Scientist: The target is a RelE/StbE family mRNA interferase, the toxin of a type II toxin-antitoxin system, from an unclassified Chloroflexota bacterium. The site spans several strands and the helices beside them, mixing hydrophobic and charged side chains. The binder is a nanobody, numbered sequentially along its chain.

The target sequence is: MSEPCQQWRIVIDRQPKKEIRRFPRIVRQRIDAAILALAKDPRPAGCKSVKEAEKGTYRVRVGDYRVIYVVLDDERVVIVVRVGRRSERTYKRL

The starting nanobody is: DVQLVESGGGLVQPGGSLRLSCAYSGSVSSIVFMDWYRQAPGKERELVAGIMVLSKRYADSTNYADSVKGRFTISRDSAKNTVYLQMNSLKPEDTAVYYCNADLSTLYGDYYYWGQGTQVTVSS

The predicted pose of the binder on its target:
């Protein structure tokens, strides 16, 4: 891969940053990789919009976990707002 | 570069109130969080409150130290590029130099700018 022409800035909110730190190393590595991939494509194949949340909120699956993020197209920023297990309610108040 | 100017510190009686202000300028679109820290003599600098300022569209995400929850409120005015710390029910243990901090940190690295600080003294 030569160079991405339009790379998105990744920001992780403080709560999911704390949560990720508590995960086993292998899980952290997979989640970190999935988050970094959003810098190249914030709406990858398999992402789903989160209709209960603010416009521009999406989720992607990472094994048993779900990453919930907001895409700010004008700023070219992705904000990770929640990370949690897929069988739980992982949304923060939005 | 980002520049920060704090104001609003002073001497106040226990139970009183103060409002600190932090005006930020320069490369403001790069700032993710604006934080207030405090440092009492002989103690480590500690986070007091923080607020995400990256975008108006995203609901403000705030966090507080347990020792100030319910007494302090952080807020922002995006039009004035200013963050406020409303401090109510002040106690002698809140005495410290309060610093404004601009956090530009990302997954890849941490970038911070600090103000010069403003003294808050709670004493009768």

How do they meet?

Colleague: Every structure and outcome here is a prediction, with no measured affinity behind it. The nanobody's CDR1 lies against the target's Arg9, Val11, Asp13 and Arg14. CDR2 covers strand residues including Val70, Ile79 and Val81, and CDR3 reaches Ile12, Ile35 and Leu36.

Scientist: What happens in CDR1 with isoleucine in place of Val32 and leucine in place of Asp35?

Colleague: Predicted affinity decreases. Val32 packs against the target's Val11, and Asp35 forms a salt bridge with its Arg14. Leucine cannot supply that charge, a plausible cost, but the design has no reliable pose and the two substitutions cannot be separated.

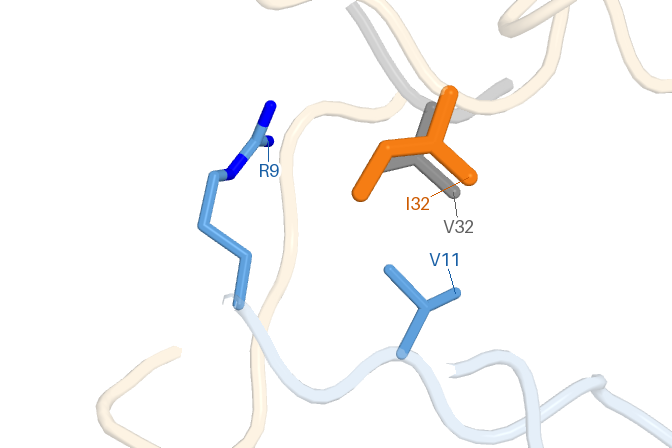
Isoleucine in place of Val32 near the target's Arg9 and Val11, with the old side chain gray, the new one orange and target residues blue. Throughout, dashed lines are the polar contacts of just the one model drawn; the text goes by what most predictions agree on, which may be fewer bonds.

Scientist: And serine in place of Val32, alone?

Colleague: That is predicted to be neutral. Serine still touches the target's Val11 and adds a hydrogen bond to Arg9, while the binder's Phe33 also reaches Val11. The position apparently tolerates a small polar group. The starting design remains the running best.

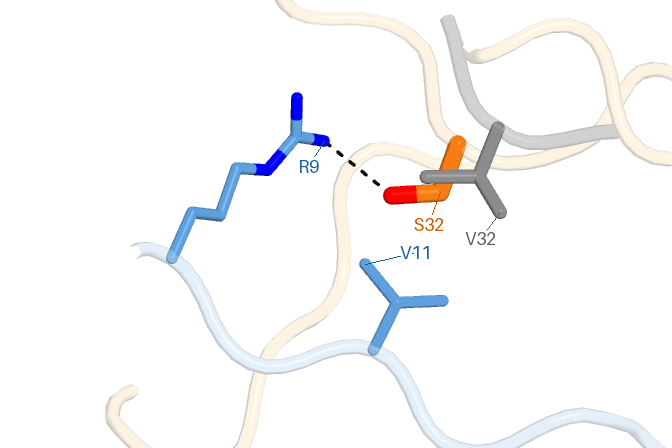
Serine in place of Val32, with the target's Arg9 and Val11.

Scientist: How about glutamine in place of Phe33 in CDR1, with tyrosine in place of Arg57 in CDR2?

Colleague: The predicted effect is negative. Phe33 rests on the target's Asp13 and Arg14, whereas Arg57 only grazes the stretch around Leu72. Losing the ring may matter, though either substitution could be responsible, and the new pose is too uncertain to say.

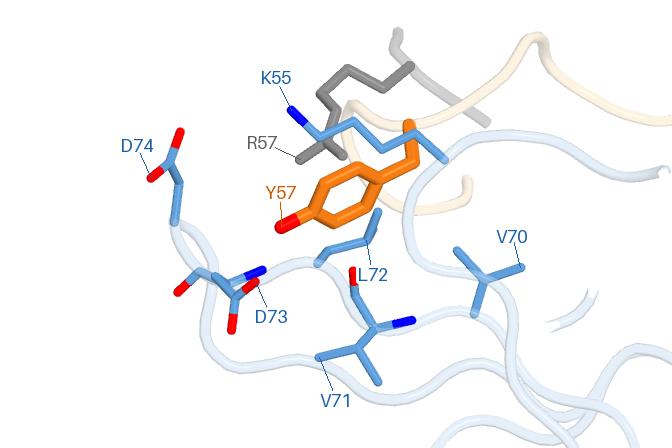
Tyrosine in place of Arg57, laid onto the earlier design's pose, near the target's Lys55 and Val70 through Asp74.

Scientist: What about isoleucine in place of Met52, in CDR2?

Colleague: Predicted affinity falls. Met52 lies against the target's Ile79, and with isoleucine no dependable pose emerges. Both are hydrophobic, so I suspect shape: methionine is slender and flexible, while isoleucine branches close to the backbone.

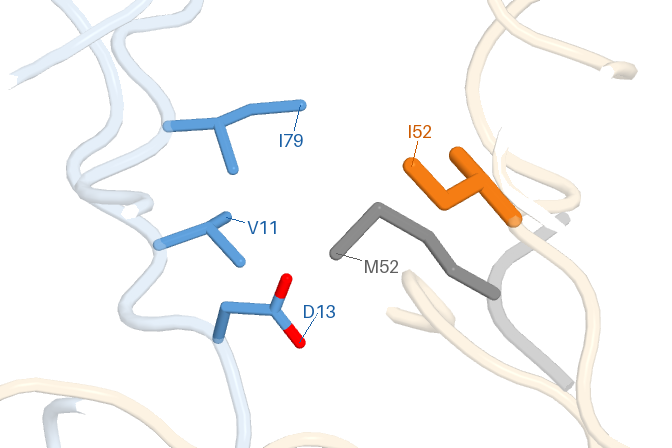
Isoleucine in place of Met52, with the target's Val11, Asp13 and Ile79.

Scientist: In CDR3, what does phenylalanine in place of Leu107 do?

Colleague: Predicted affinity increases, making this the running best. Leucine contacts the target's Ile12, Ile35 and Leu36. Phenylalanine keeps all three and extends to Ile10 and Asp32, and a hydrogen bond forms between its backbone and that of Ile10. The ring seems to cover this largely hydrophobic patch more fully.

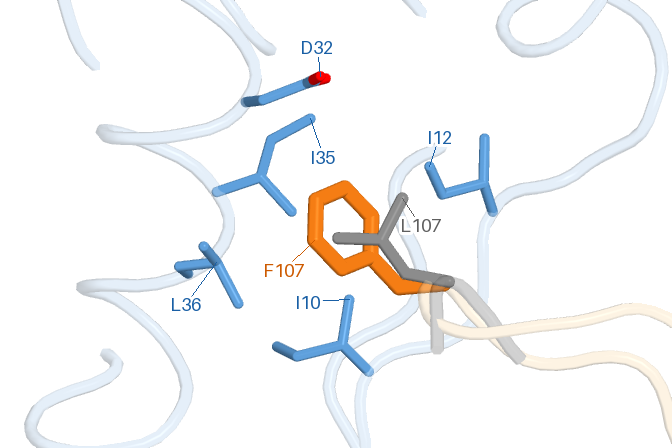
Phenylalanine in place of Leu107, among the target's Ile10, Ile12, Asp32, Ile35 and Leu36.

Scientist: And next door, isoleucine in place of Thr106?

Colleague: It is predicted to be deleterious. Thr106 hardly meets the target, just brushing Arg9 and Ile10, and the new design cannot be placed with confidence. The contacts don't explain this loss.

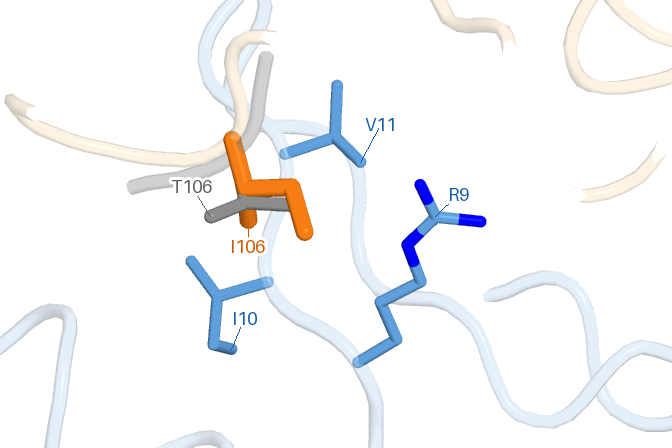
Isoleucine in place of Thr106, near the target's Arg9, Ile10 and Val11.

Scientist: What comes of alanine in place of Leu54, in CDR2?

Colleague: The predicted effect is positive, and this becomes the running best. Leucine touches the target's Val11, Val77 and Ile79. Alanine keeps only Val11 but gains a backbone hydrogen bond to Arg9. The binder's Ser29 and Lys56 add backbone hydrogen bonds to Arg9 and Glu75 respectively, and Met52 reaches Val11. In exchange, Val32 leaves Val11 and Phe107 leaves Ile10. A smaller side chain may let the loops settle closer to the target.

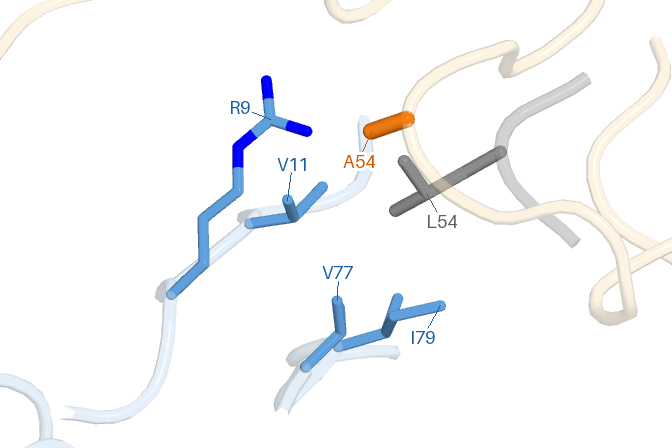
Alanine in place of Leu54, with the target's Arg9, Val11, Val77 and Ile79.

Scientist: Suppose we put lysine in place of Arg57 in CDR2 and aspartate in place of Gly109 in CDR3?

Colleague: Predicted affinity rises, so both are carried forward. In the running best, Arg57 has come to pack and form a salt bridge with the target's Asp74, with a backbone hydrogen bond to Glu75. Lysine preserves all this and also leans on Glu75, a sensible match for an acidic patch. Position 109 makes no lasting contact before or after, but the gain cannot be assigned to either substitution.

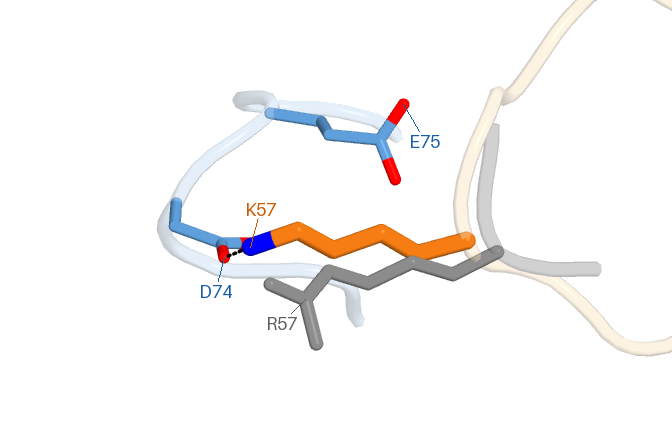
Lysine in place of Arg57, beside the target's Asp74 and Glu75.

Scientist: Within CDR3, what about asparagine in place of Asp103 and isoleucine in place of Phe107?

Colleague: Together they are predicted to be beneficial, giving a new running best. Isoleucine keeps phenylalanine's contacts with the target's Ile12, Asp32, Ile35 and Leu36. Asparagine gives up Asp103's salt bridge with Arg14, but the binder's framework residue Asn63 now hydrogen-bonds to that arginine. Ser105 and the backbone at Thr106 also gain hydrogen bonds to the target's Lys17. This rearrangement may outweigh the lost bridge, though the credit belongs to the pair.

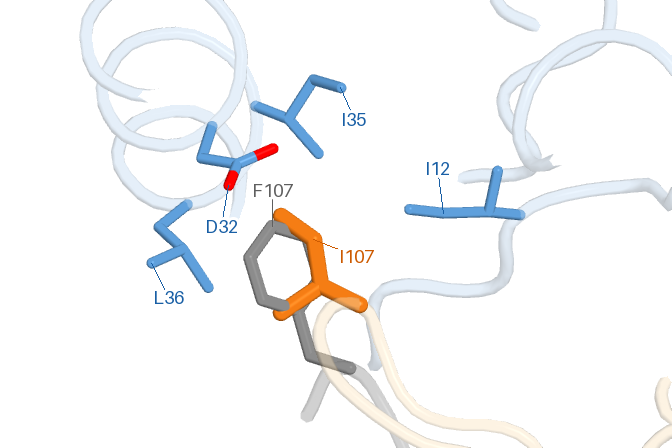
Isoleucine in place of Phe107, with the target's Ile12, Asp32, Ile35 and Leu36.

Scientist: How does the design fare with aspartate in place of Ser29 in CDR1 and tyrosine in place of Thr106 in CDR3?

Colleague: Predicted affinity falls sharply. Ser29 and Thr106 make backbone hydrogen bonds to the target's Arg9 and Lys17 respectively, and no trustworthy pose survives the change. Both larger replacements for Thr106 appear in poorer designs, so space may be limited there, but Asp29 could contribute too.

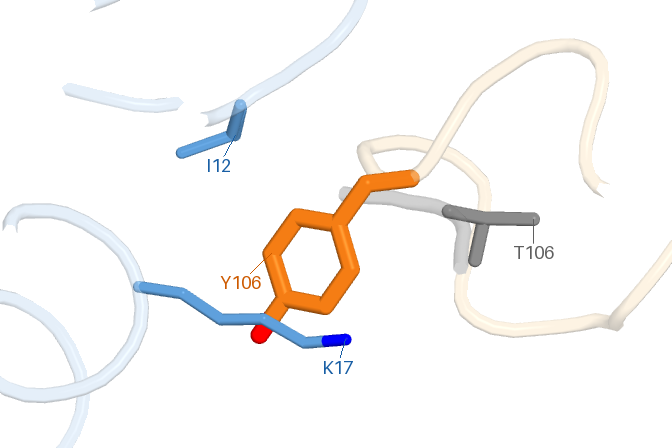
Tyrosine in place of Thr106, near the target's Ile12 and Lys17.

Scientist: And valine in place of Ala54 in CDR2, with tyrosine in place of Ile107 in CDR3?

Colleague: The predicted effect is strongly negative. Tyrosine retains isoleucine's contacts, reaches the target's Ile10 and hydrogen-bonds to Asp32. Valine, however, trades alanine's hold on Arg9 and Val11 for Val77 and Ile79. The binder's Ile31 and Lys56 lose backbone hydrogen bonds to Arg9 and Glu75, Tyr58 shifts from Ile79 to Leu72, and Val32 regains Val11. The new packing apparently fails to repay the lost bonds, whichever substitution is responsible.

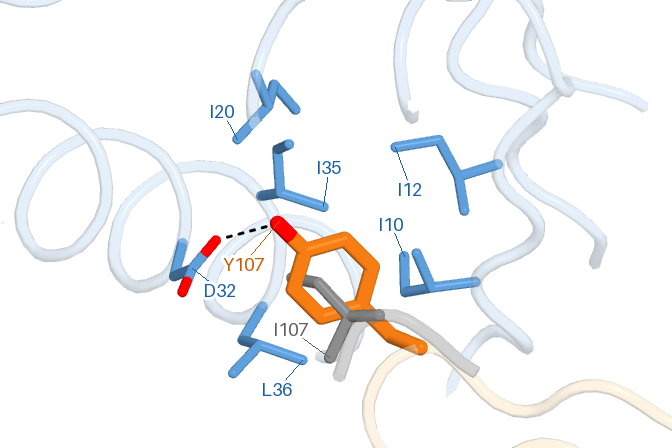
Tyrosine in place of Ile107, among the target's Ile10, Ile12, Ile20, Asp32, Ile35 and Leu36.

Scientist: What does tryptophan in place of Ser105 do in CDR3?

Colleague: Predicted affinity decreases substantially. Serine hydrogen-bonds to the target's Lys17, while tryptophan merely packs against it. The binder's Asp109 also loses a backbone hydrogen bond that it makes to Lys17 in the running best. The bulky ring probably disturbs the polar groups gathered around that lysine.

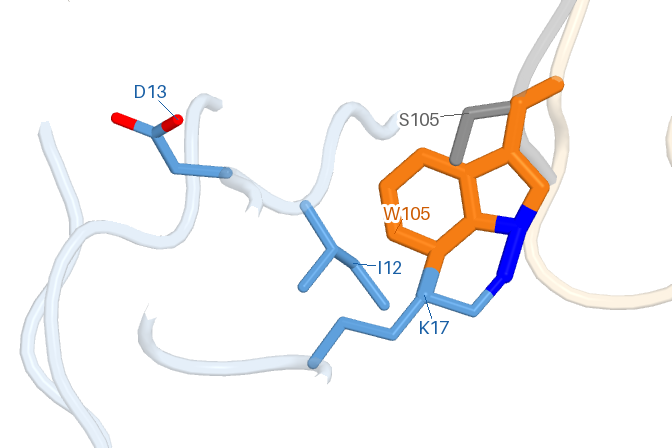
Tryptophan in place of Ser105, with the target's Ile12, Asp13 and Lys17.

Scientist: And further along that loop, tryptophan in place of Asp110?

Colleague: That is predicted to be highly deleterious. Asp110 forms salt bridges with the target's Lys17 and Arg21, which sit a turn apart on a helix. An uncharged ring can replace neither bridge, a likely explanation, although the new design's pose is unresolved.

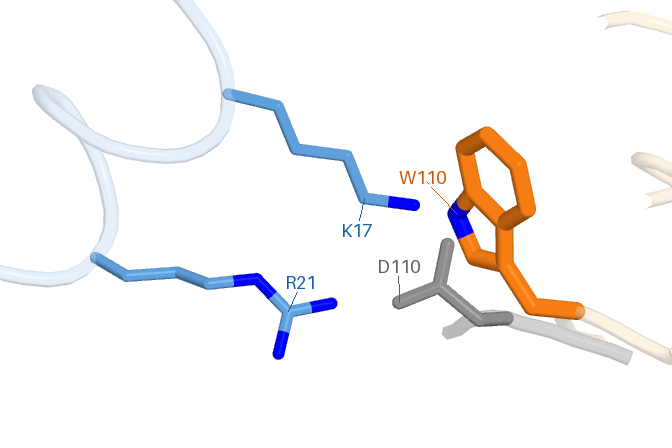
Tryptophan in place of Asp110, laid onto the earlier design's pose, beside the target's Lys17 and Arg21.

Scientist: What about glutamate in place of Asp35, in CDR1?

Colleague: Predicted affinity falls a long way. Glutamate keeps the salt bridge with the target's Arg14, yet the binder's Asp110 loses its bridge to Arg21. Perhaps accommodating the longer side chain shifts the nanobody enough to affect CDR3. Charge alone does not seem sufficient here.

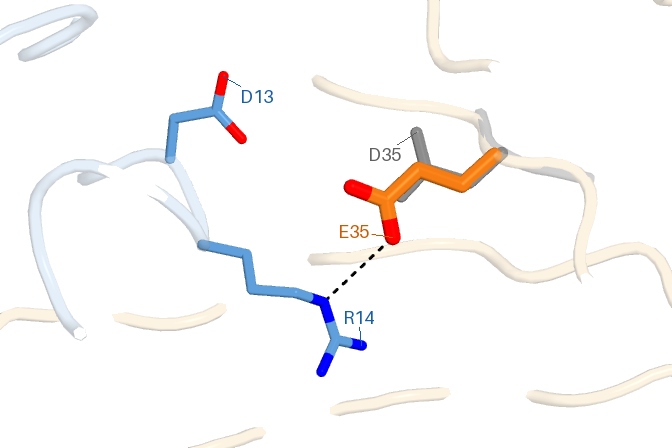
Glutamate in place of Asp35, with the old binder laid onto the new pose, near the target's Asp13 and Arg14.

Scientist: And phenylalanine in place of Tyr58, in CDR2?

Colleague: Predicted affinity is essentially unchanged, and the running best keeps tyrosine. Either ring sits on the target's Val70, Ile79 and Val81, suggesting that the hydroxyl adds little. The binder's Tyr108 picks up contact with the target's Asp32, to no evident advantage.

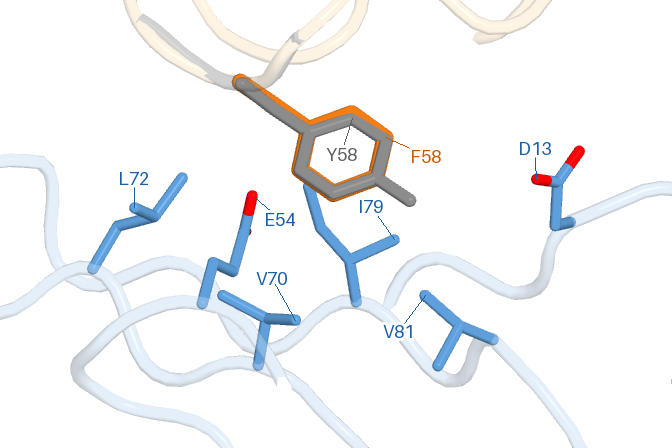
Phenylalanine in place of Tyr58, with target residues including Val70, Leu72, Ile79 and Val81.

Scientist: What follows from aspartate in place of Phe33 in CDR1, plus glutamate in place of Asp109 in CDR3?

Colleague: A large decrease in predicted affinity. Phe33 covers the target's Asp13 and Arg14, and Asp109 has its backbone hydrogen bond to Lys17. Aspartate removes the ring and could put like charges together near Asp13. That is conjecture, since there is no convincing pose and two residues change.

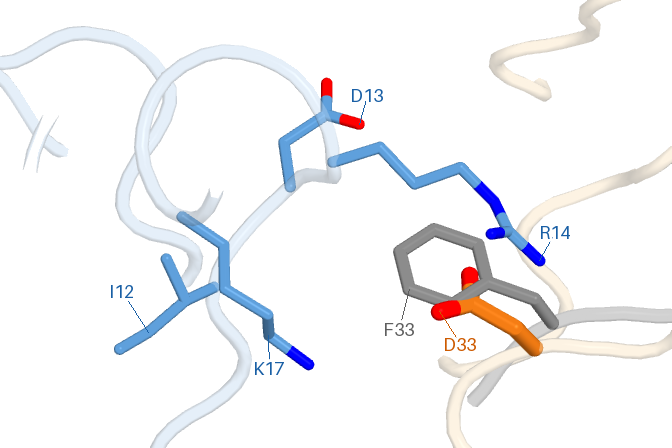
Aspartate in place of Phe33, near the target's Ile12, Asp13, Arg14 and Lys17.

Scientist: What about valine in place of Ala54 by itself?

Colleague: On its own, it is predicted to be strongly deleterious. Valine still touches the target's Val11, but the binder loses backbone hydrogen bonds to Arg9 at both position 54 and Ile31. Tyr58 also loses the target's Val81, and Ile107 its Ile35. So valine can cause a large loss without tyrosine at 107. With leucine also trailing alanine, the position appears to favor a small side chain.

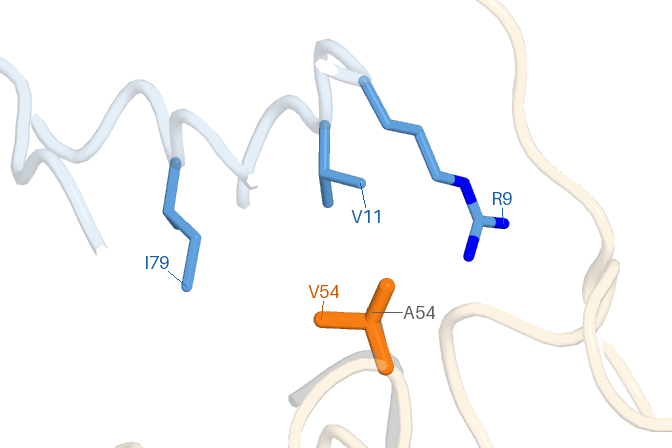
Valine in place of Ala54, with the target's Arg9, Val11 and Ile79.

Scientist: And glutamine in place of Phe33 in CDR1, combined with arginine in place of Lys56 in CDR2?

Colleague: Predicted affinity falls steeply. Lys56 makes a backbone hydrogen bond to the target's Glu75, which arginine could in principle keep, whereas glutamine cannot reproduce Phe33's flat surface against Asp13 and Arg14. The new pose is uncertain. Every design lacking Phe33 fares worse, though each carries a second substitution.

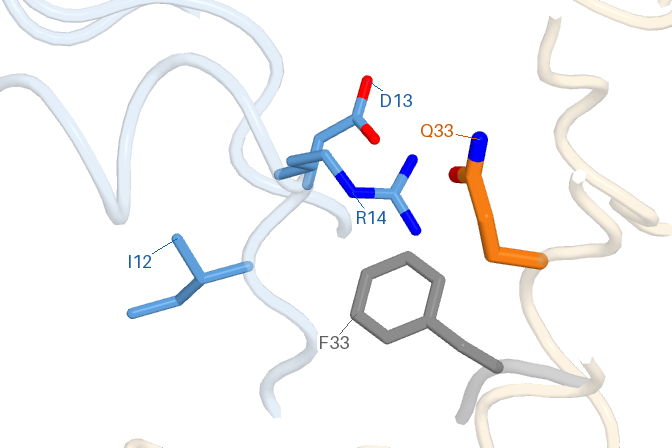
Glutamine in place of Phe33, beside the target's Ile12, Asp13 and Arg14.

Scientist: How about tyrosine in place of Ser105, in CDR3?

Colleague: The predicted effect is negative, though milder than with tryptophan. Tyrosine packs against the target's Ile12 and Lys17, but the hydrogen bonds to Lys17 from the binder's Ser105 and Asp109 both disappear. For both rings, packing seems a poor exchange for those bonds.

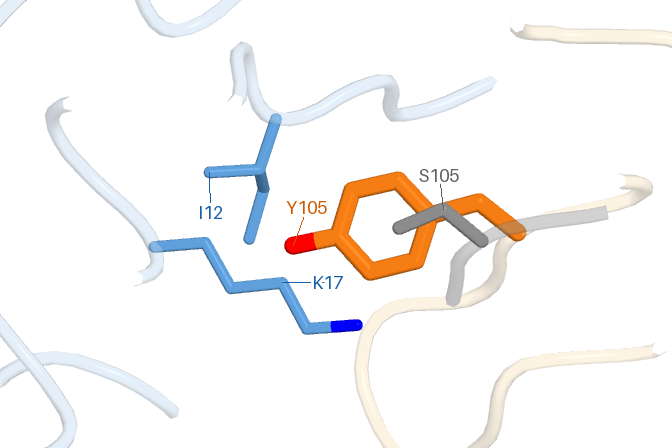
Tyrosine in place of Ser105, with the target's Ile12 and Lys17.

Scientist: Which design is best overall?

Colleague: The one carrying Ala54, Lys57, Asn103, Ile107 and Asp109. Its predicted affinity is far above that of the start, and its interface is modelled with confidence.

Its sequence is: DVQLVESGGGLVQPGGSLRLSCAYSGSVSSIVFMDWYRQAPGKERELVAGIMVASKKYADSTNYADSVKGRFTISRDSAKNTVYLQMNSLKPEDTAVYYCNANLSTIYDDYYYWGQGTQVTVSS

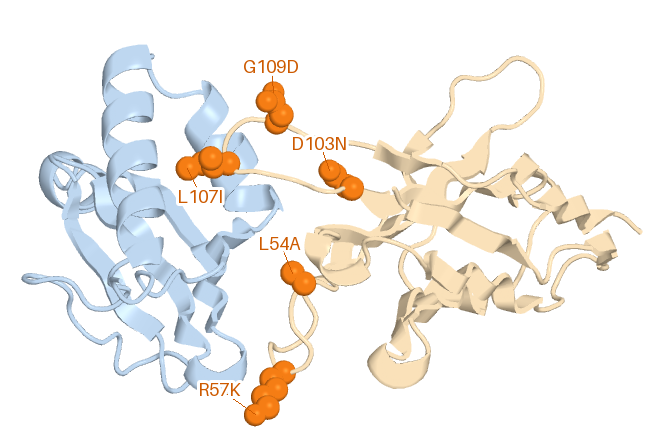
The whole final complex, with the target pale blue, the binder pale orange and side chains that differ from the start as orange spheres.

Scientist: So what does this target want from a binder?

Colleague: The predictions favor well-fitted hydrophobic side chains on two patches. The binder's flexible Met52 and an aromatic ring at 58 cover the strands around the target's Ile79, while isoleucine or phenylalanine at 107 suits Ile12, Ile35 and Leu36. Phe33 also looks worth keeping against the target's Asp13 and Arg14.

Around those patches, they favor complementary charges: the binder's short Asp35 for Arg14, Asp110 for Lys17 and Arg21, and a positive residue at 57 for Asp74. Small residues, Ala54 and Ser105, appear to preserve hydrogen bonds to the target's Arg9 and Lys17.

They argue against extra bulk at binder positions 54, 105 and probably 106, isoleucine at 52, a longer acid at 35 and a bulky, uncharged ring at 110. Added packing is generally a poor bargain here when it displaces the surrounding hydrogen bonds.